# Substitutions in a minibinder against phosphopantetheine adenylyltransferase

The starting design is a 67-residue minibinder, two helices joined by a loop, set against bacterial phosphopantetheine adenylyltransferase. Every structure and binding effect here is computed rather than measured.

Target: MRAPKMDTFPRTAVYPGSFDPPTKGHLDVLKRATGLFDRVVVGIGRNPEKDSLFSAEERVKLMNTLRPEGVDVVVEAYEGLTVDFAKKHQAVALIRGFRTMSDVESECRLAIANRTVADLETVLMVAAPEHAFTSSRLIREVVGLGGALDRLRAFVPEEVLDCLAEKQIELQQRMEGS

Starting design: HRTKAEVRQRLRELQDVLDMLQELMDYMAENPDEYGVDDLEFLQEHFRMIYEYTQELYRETEEELRQ

Computed backbone of the complex, before any changes:
Amino acid sequence: MRAPKMDTFPRTAVYPGSFDPPTKGHLDVLKRATGLFDRVVVGIGRNPEKDSLFSAEERVKLMNTLRPEGVDVVVEAYEGLTVDFAKKHQAVALIRGFRTMSDVESECRLAIANRTVADLETVLMVAAPEHAFTSSRLIREVVGLGGALDRLRAFVPEEVLDCLAEKQIELQQRMEGS
Amino acid sequence: HRTKAEVRQRLRELQDVLDMLQELMDYMAENPDEYGVDDLEFLQEHFRMIYEYTQELYRETEEELRQ
């Protein structure tokens, strides 16, 4: 029988991203991350451009609604360097997911930079097979073009789908009021 | 307590990071359709920020050689 690990020092990871909108793929990574770390801080990166579908506050609210129960998850918007945000939370690692080969090189290079410059490790988590083609961009495009939203149920939780429907109505009203 | 050899090695590492980031940022800007869109704006912004931070760290590290 081995002695237990020293469990009195919680390990925090930061899971940064845009989450615009949050997807089932994002939630899968988050849930799996809570199996590896005692606390996960979801960092909602502020987008200074006006092209986000949801405001940072809306995305924080959505992620808070969707976060897994019974685990220590914090959702917080931030600006500036992700490595500074991670150090603010005393994180031992960043978590990033990847879905496509086009993401792999970029995520690896970002991880190399963060480790070299700030001594911060990155855990790269591959998307589950059923989420490999989930894309927040495609979701935003369907919404922006007034497309039918029922097909998006495969990619987002019902709570997100409801918010997408509301956002689509708002966008159509804005275009008609122009 | 870094030796000058260790400082020079650190400068090479930081320069390699700067070269890597610049090359990727240039490629991403010229080829946005080759990347997953929900991460593209996040990555581009954060590559730029870590690049600028790395430049500052390089300058600070270089000052150690002059002391």

The binder's first helix lies along the target helix carrying S106, R109, A113 and T116. Its acidic loop reaches target R96, R99 and S136, and its second helix runs from target P16 past T82 to V117. Below, residues belong to the binder unless marked as the target's. Each variant is built on and compared with the baseline, the best design so far.

## V37P and F42E

Does the binder attach better after V37P and F42E?

Prediction: No, it attaches less well, and the baseline stays. Loop residue V37 rests against target R137, and second-helix F42 against target P16, G17 and R96. The variant cannot be placed reliably. Proline may constrain the loop, or glutamate may suit the ring's site poorly; their effects cannot be separated.

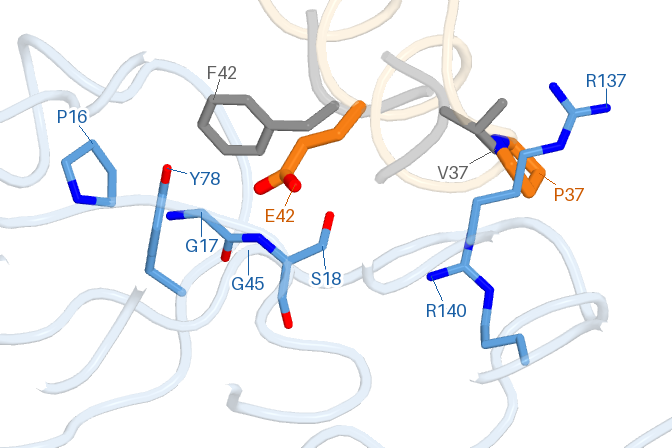
V37P and F42E overlaid on the earlier pose near target P16, G17 and R137, with old side chains gray, new ones orange and target residues blue. Throughout, dashed lines are the polar contacts of just the one model drawn; some don't hold up in repeat predictions, and the text doesn't count them.

## H46D

How does predicted affinity change with H46D?

Prediction: It rises, and H46D joins the baseline. On the second helix, both side chains hydrogen-bond to target T82, but aspartate also meets target L110. A shorter polar group may fit this spot more closely.

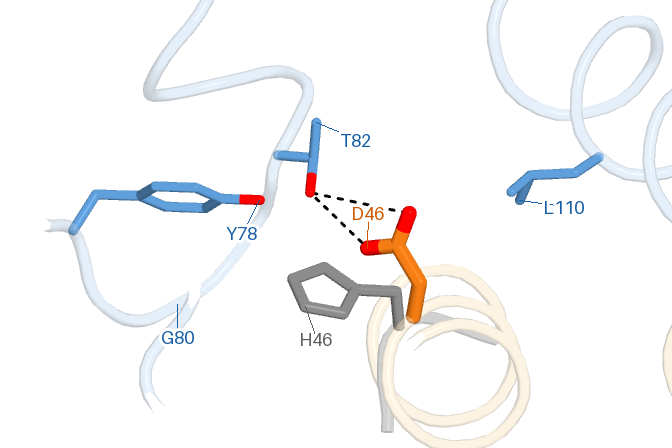
H46D beside target T82 and L110.

## E56R

Will the target be bound less tightly after E56R?

Prediction: No, about equally tightly, so E56 stays. Neither side chain at this second-helix position holds a lasting target contact, which probably explains why reversing the charge matters little.

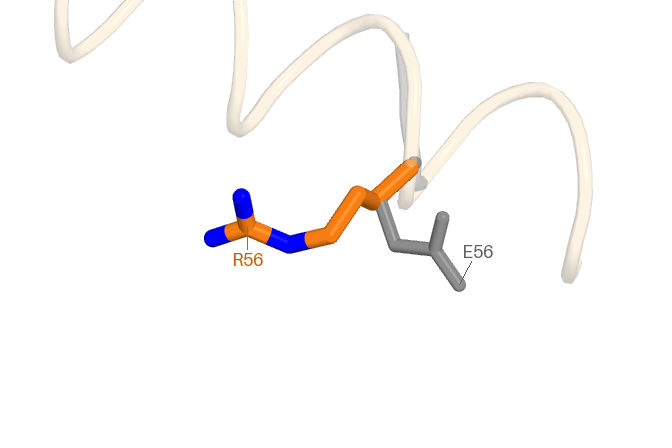
E56R, with no target residue close enough to draw.

## D38S and D39Q

Suppose D38S and D39Q are introduced. What happens to binding?

Prediction: It probably weakens, and both aspartates stay. In the loop, D38 hydrogen-bonds to target H26 and S136, while D39 bonds to target S18 and forms a salt bridge with target R96. Their neutral replacements only graze the surface, suggesting that at least one carboxylate matters.

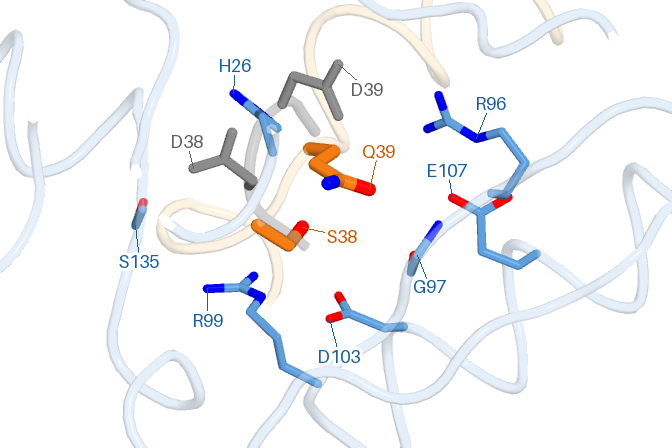
D38S and D39Q among target H26, R96, R99 and S135.

## G36S

Is attachment better after G36S?

Prediction: No, about as before, so G36 stays. The loop glycine's backbone hydrogen bonds to target R99 and D103 fade to glancing contact. Meanwhile I50 gains contact with target L81, possibly compensating.

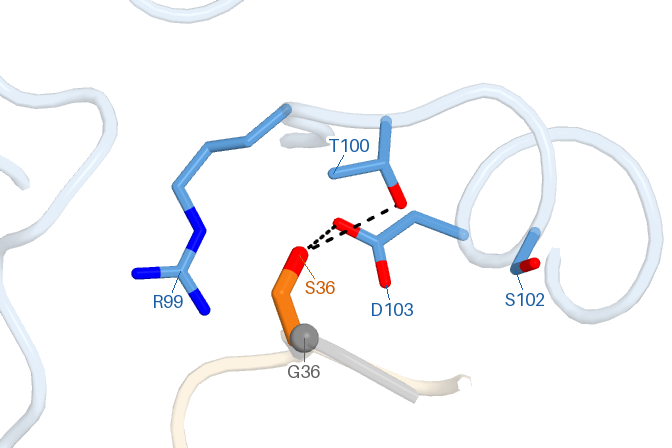
G36S near target R99 and D103.

## F47Y

What does F47Y do to predicted affinity?

Prediction: Affinity rises, and F47Y is carried forward. The second-helix phenylalanine lies against target S106 and L110. Tyrosine keeps the latter contact and hydrogen-bonds to the backbone of target S106, so its hydroxyl plausibly supplies the gain. Y35 and I50 also gain contacts, with target S106 and L81 respectively.

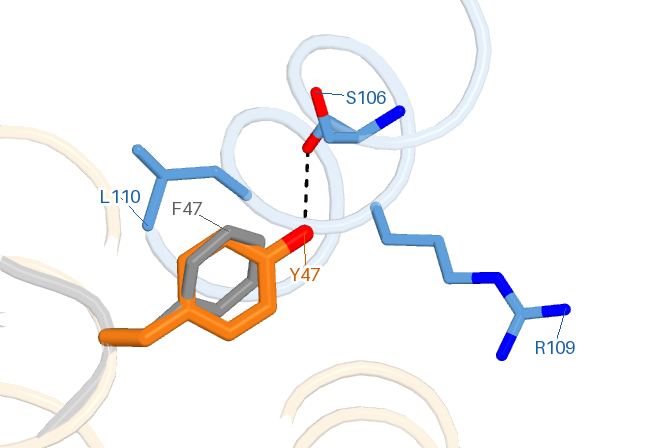
F47Y beside target S106, R109 and L110.

## D38E

Is the target held less tightly after D38E?

Prediction: Yes, far less tightly, and D38 stays. Aspartate hydrogen-bonds to target H26 and S136 and nestles against target S135; glutamate yields no dependable arrangement. With charge unchanged, the extra length is the likely problem.

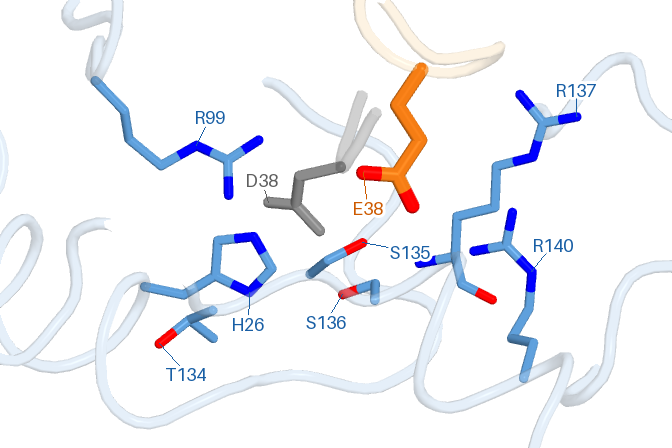
D38E overlaid on the earlier pose near target H26, S135 and S136.

## V37G

What would happen to binding with V37G?

Prediction: Probably little change, so V37 stays. Both loop residues merely brush the target. Elsewhere, a new salt bridge from E41 to target R140 and a bond from D39 to target S18 may offset G36's lost bond to target D103.

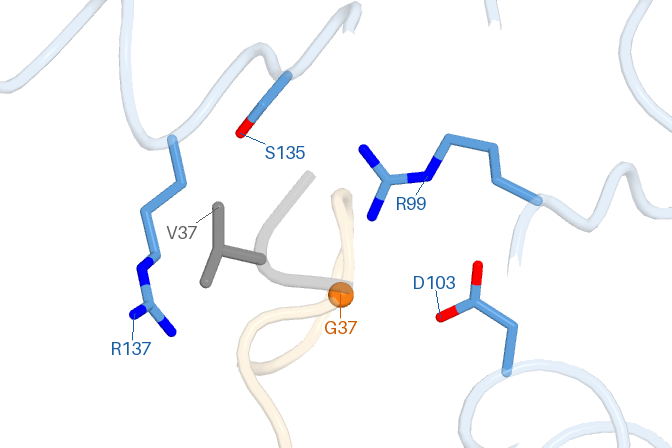
V37G near target R99 and D103.

## R10K

Does R10K make the binder attach better?

Prediction: No, it attaches far less well, and the substitution is dropped. First-helix R10 hydrogen-bonds to the backbone of target T116. Lysine preserves the charge, yet the binder finds no convincing placement. That bond alone does not explain so large a fall.

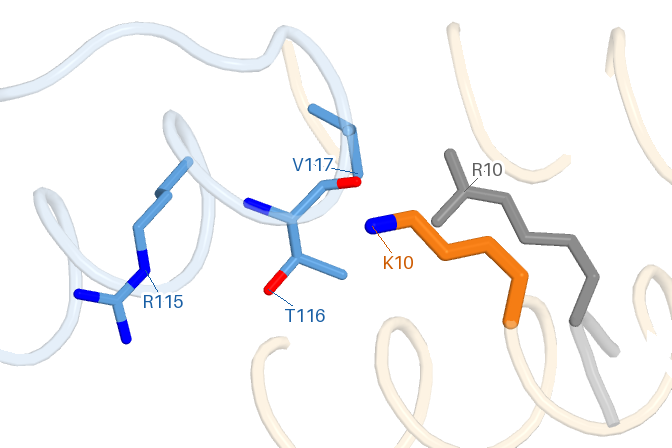
R10K overlaid on the earlier pose near target R115, T116 and V117.

## L43S

How does predicted affinity respond to L43S?

Prediction: It falls, so L43 stays. This second-helix leucine only skims target R96, S106, E107 and L110. With serine, which grazes target N47, the binder shifts, and E34 and G36 lose backbone bonds to target S102 and D103. Leucine's bulk may help seat the binder.

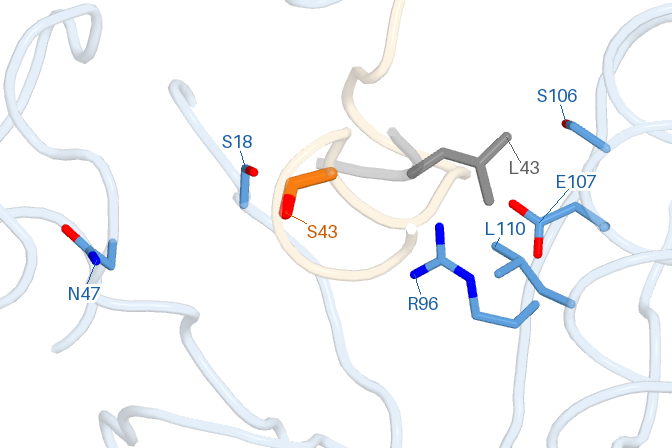
L43S among target N47, R96, S106 and L110.

## Y35T

Will Y35T loosen the hold on the target?

Prediction: No, it is about equally tight, and Y35 stays. The loop trades ring contacts with target S102 and S106 for a backbone hydrogen bond to target S102. Gains and losses elsewhere appear to balance too.

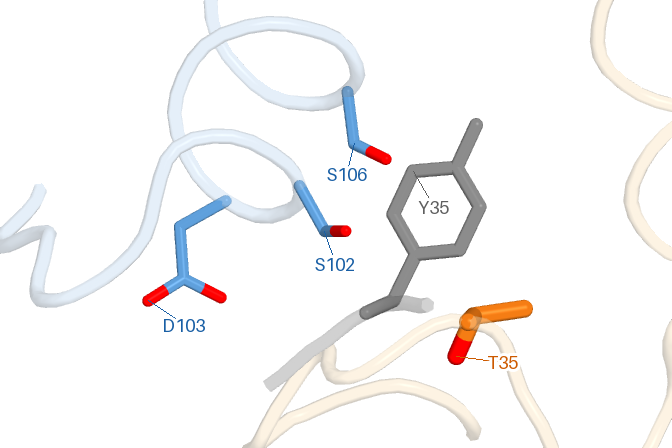
Y35T beside target S102, D103 and S106.

## Y53M

Suppose the binder carries Y53M. How does binding fare?

Prediction: It probably weakens, so Y53 stays. Both second-helix side chains lean on target L81 and V117, leaving no clear local explanation. Lost loop bonds, including that from D38 to target H26, may contribute.

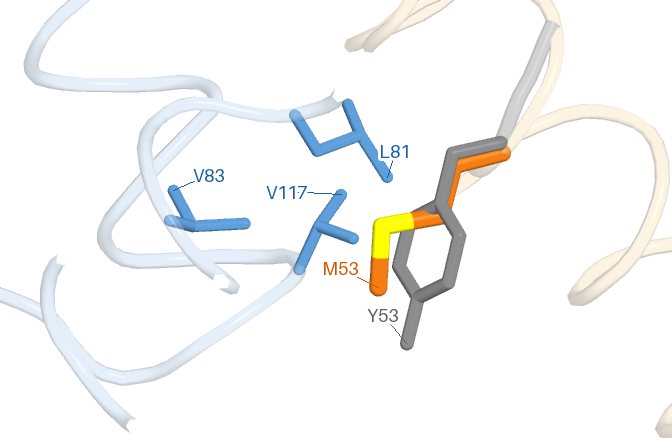
Y53M beside target L81, V83 and V117.

## D46L

Does the binder attach better with D46L?

Prediction: No, far less well, and D46 stays. The variant has no trustworthy placement. Leucine cannot make the hydrogen bond to target T82 that both histidine and aspartate provide, suggesting that this position needs polarity.

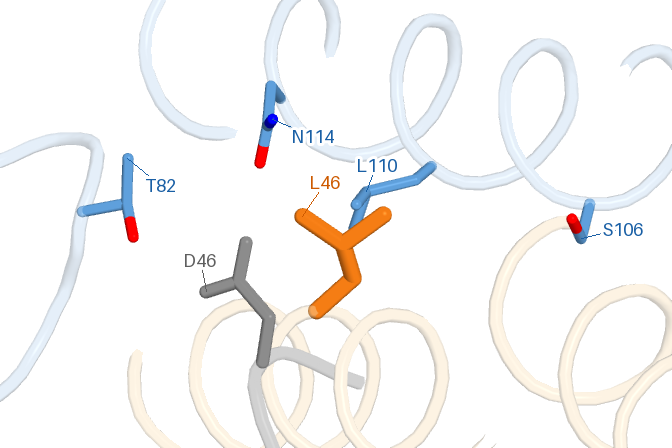
D46L overlaid on the earlier pose near target T82 and L110.

## L21I

What change in predicted affinity follows L21I?

Prediction: It falls sharply, so L21 stays. The first-helix leucine sits against target A113, whereas isoleucine gives no reliable complex. Branching nearer the backbone may spoil a close fit between the helices.

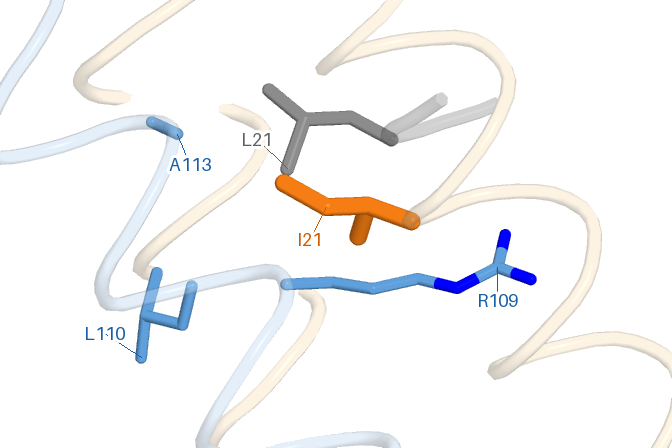
L21I overlaid on the earlier pose near target R109, L110 and A113.

## R10E and L24Y

Will the target be bound less tightly after R10E and L24Y?

Prediction: No, more tightly, and both enter the baseline. On the first helix, Y24 keeps leucine's contacts with target S106 and R109 and also reaches target E105. E10 gives up the bond to target T116, which is evidently dispensable here. Loop contacts rearrange, with D33 gaining a salt bridge to target R137. Neither substitution can be credited alone.

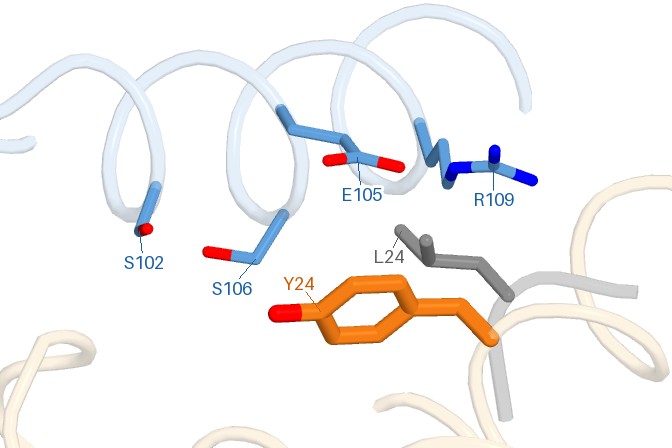
L24Y beside target E105, S106 and R109.

## L40T and F42W

If L40T and F42W are introduced, what happens to binding?

Prediction: Probably little change, and neither is kept. On the second helix, W42 retains phenylalanine's contacts, adds target T82 and L110, and hydrogen-bonds to target Y78. T40 loses leucine's faint contact with target R137. The contacts do not explain the lack of gain.

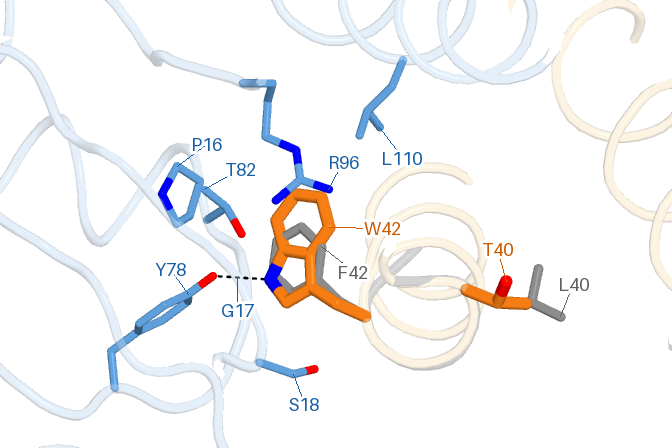
L40T and F42W with target P16, Y78, T82 and R96.

## Y24Q

Is attachment better after Y24Q?

Prediction: Yes, the binder attaches better, and Q24 is kept. Glutamine gives up contact with target E105 but stays against target S106 and R109, now hydrogen-bonding to both. E34 and G36 gain bonds too, although D33 loses its salt bridge. A flexible amide seems to suit this polar patch better than a ring.

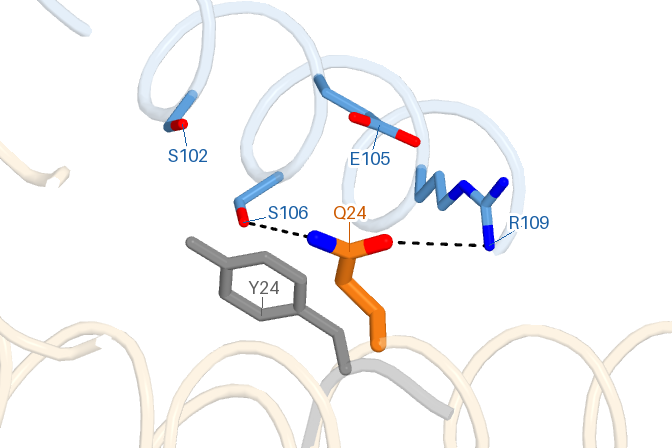
Y24Q beside target E105, S106 and R109.

## The design with R10E, L24Q, H46D and F47Y

The best design overall is predicted to bind far better than the starting one, with a confidently modelled interface.

Final design: HRTKAEVRQELRELQDVLDMLQEQMDYMAENPDEYGVDDLEFLQEDYRMIYEYTQELYRETEEELRQ

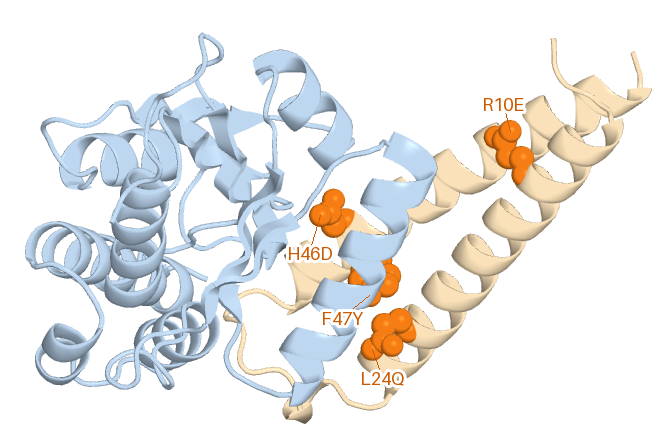
The whole final complex, with the target pale blue, the binder pale orange and side chains that differ from the start as orange spheres.

## What this target wants from a binder

The predictions favor well-placed hydrogen bonds within a close fit: glutamine at 24 for target S106 and R109, aspartate at 46 for target T82, and tyrosine at 47 for the backbone of target S106. In the loop, they favor keeping D38 and D39, facing target H26 and S18.

Around these polar contacts, they favor leucine at 21 against target A113, leucine at 43, tyrosine at 53 over target L81 and V117, and probably an aromatic ring at 42. Positions 35, 36, 37 and 56 tolerate the single substitutions tried.

The predictions argue against leucine at 46, serine at 43, methionine at 53, neutralizing D38 and D39 together, and pairing V37P with F42E. They also warn against assuming that similar side chains are interchangeable: D38E, L21I and R10K each sharply reduce predicted binding.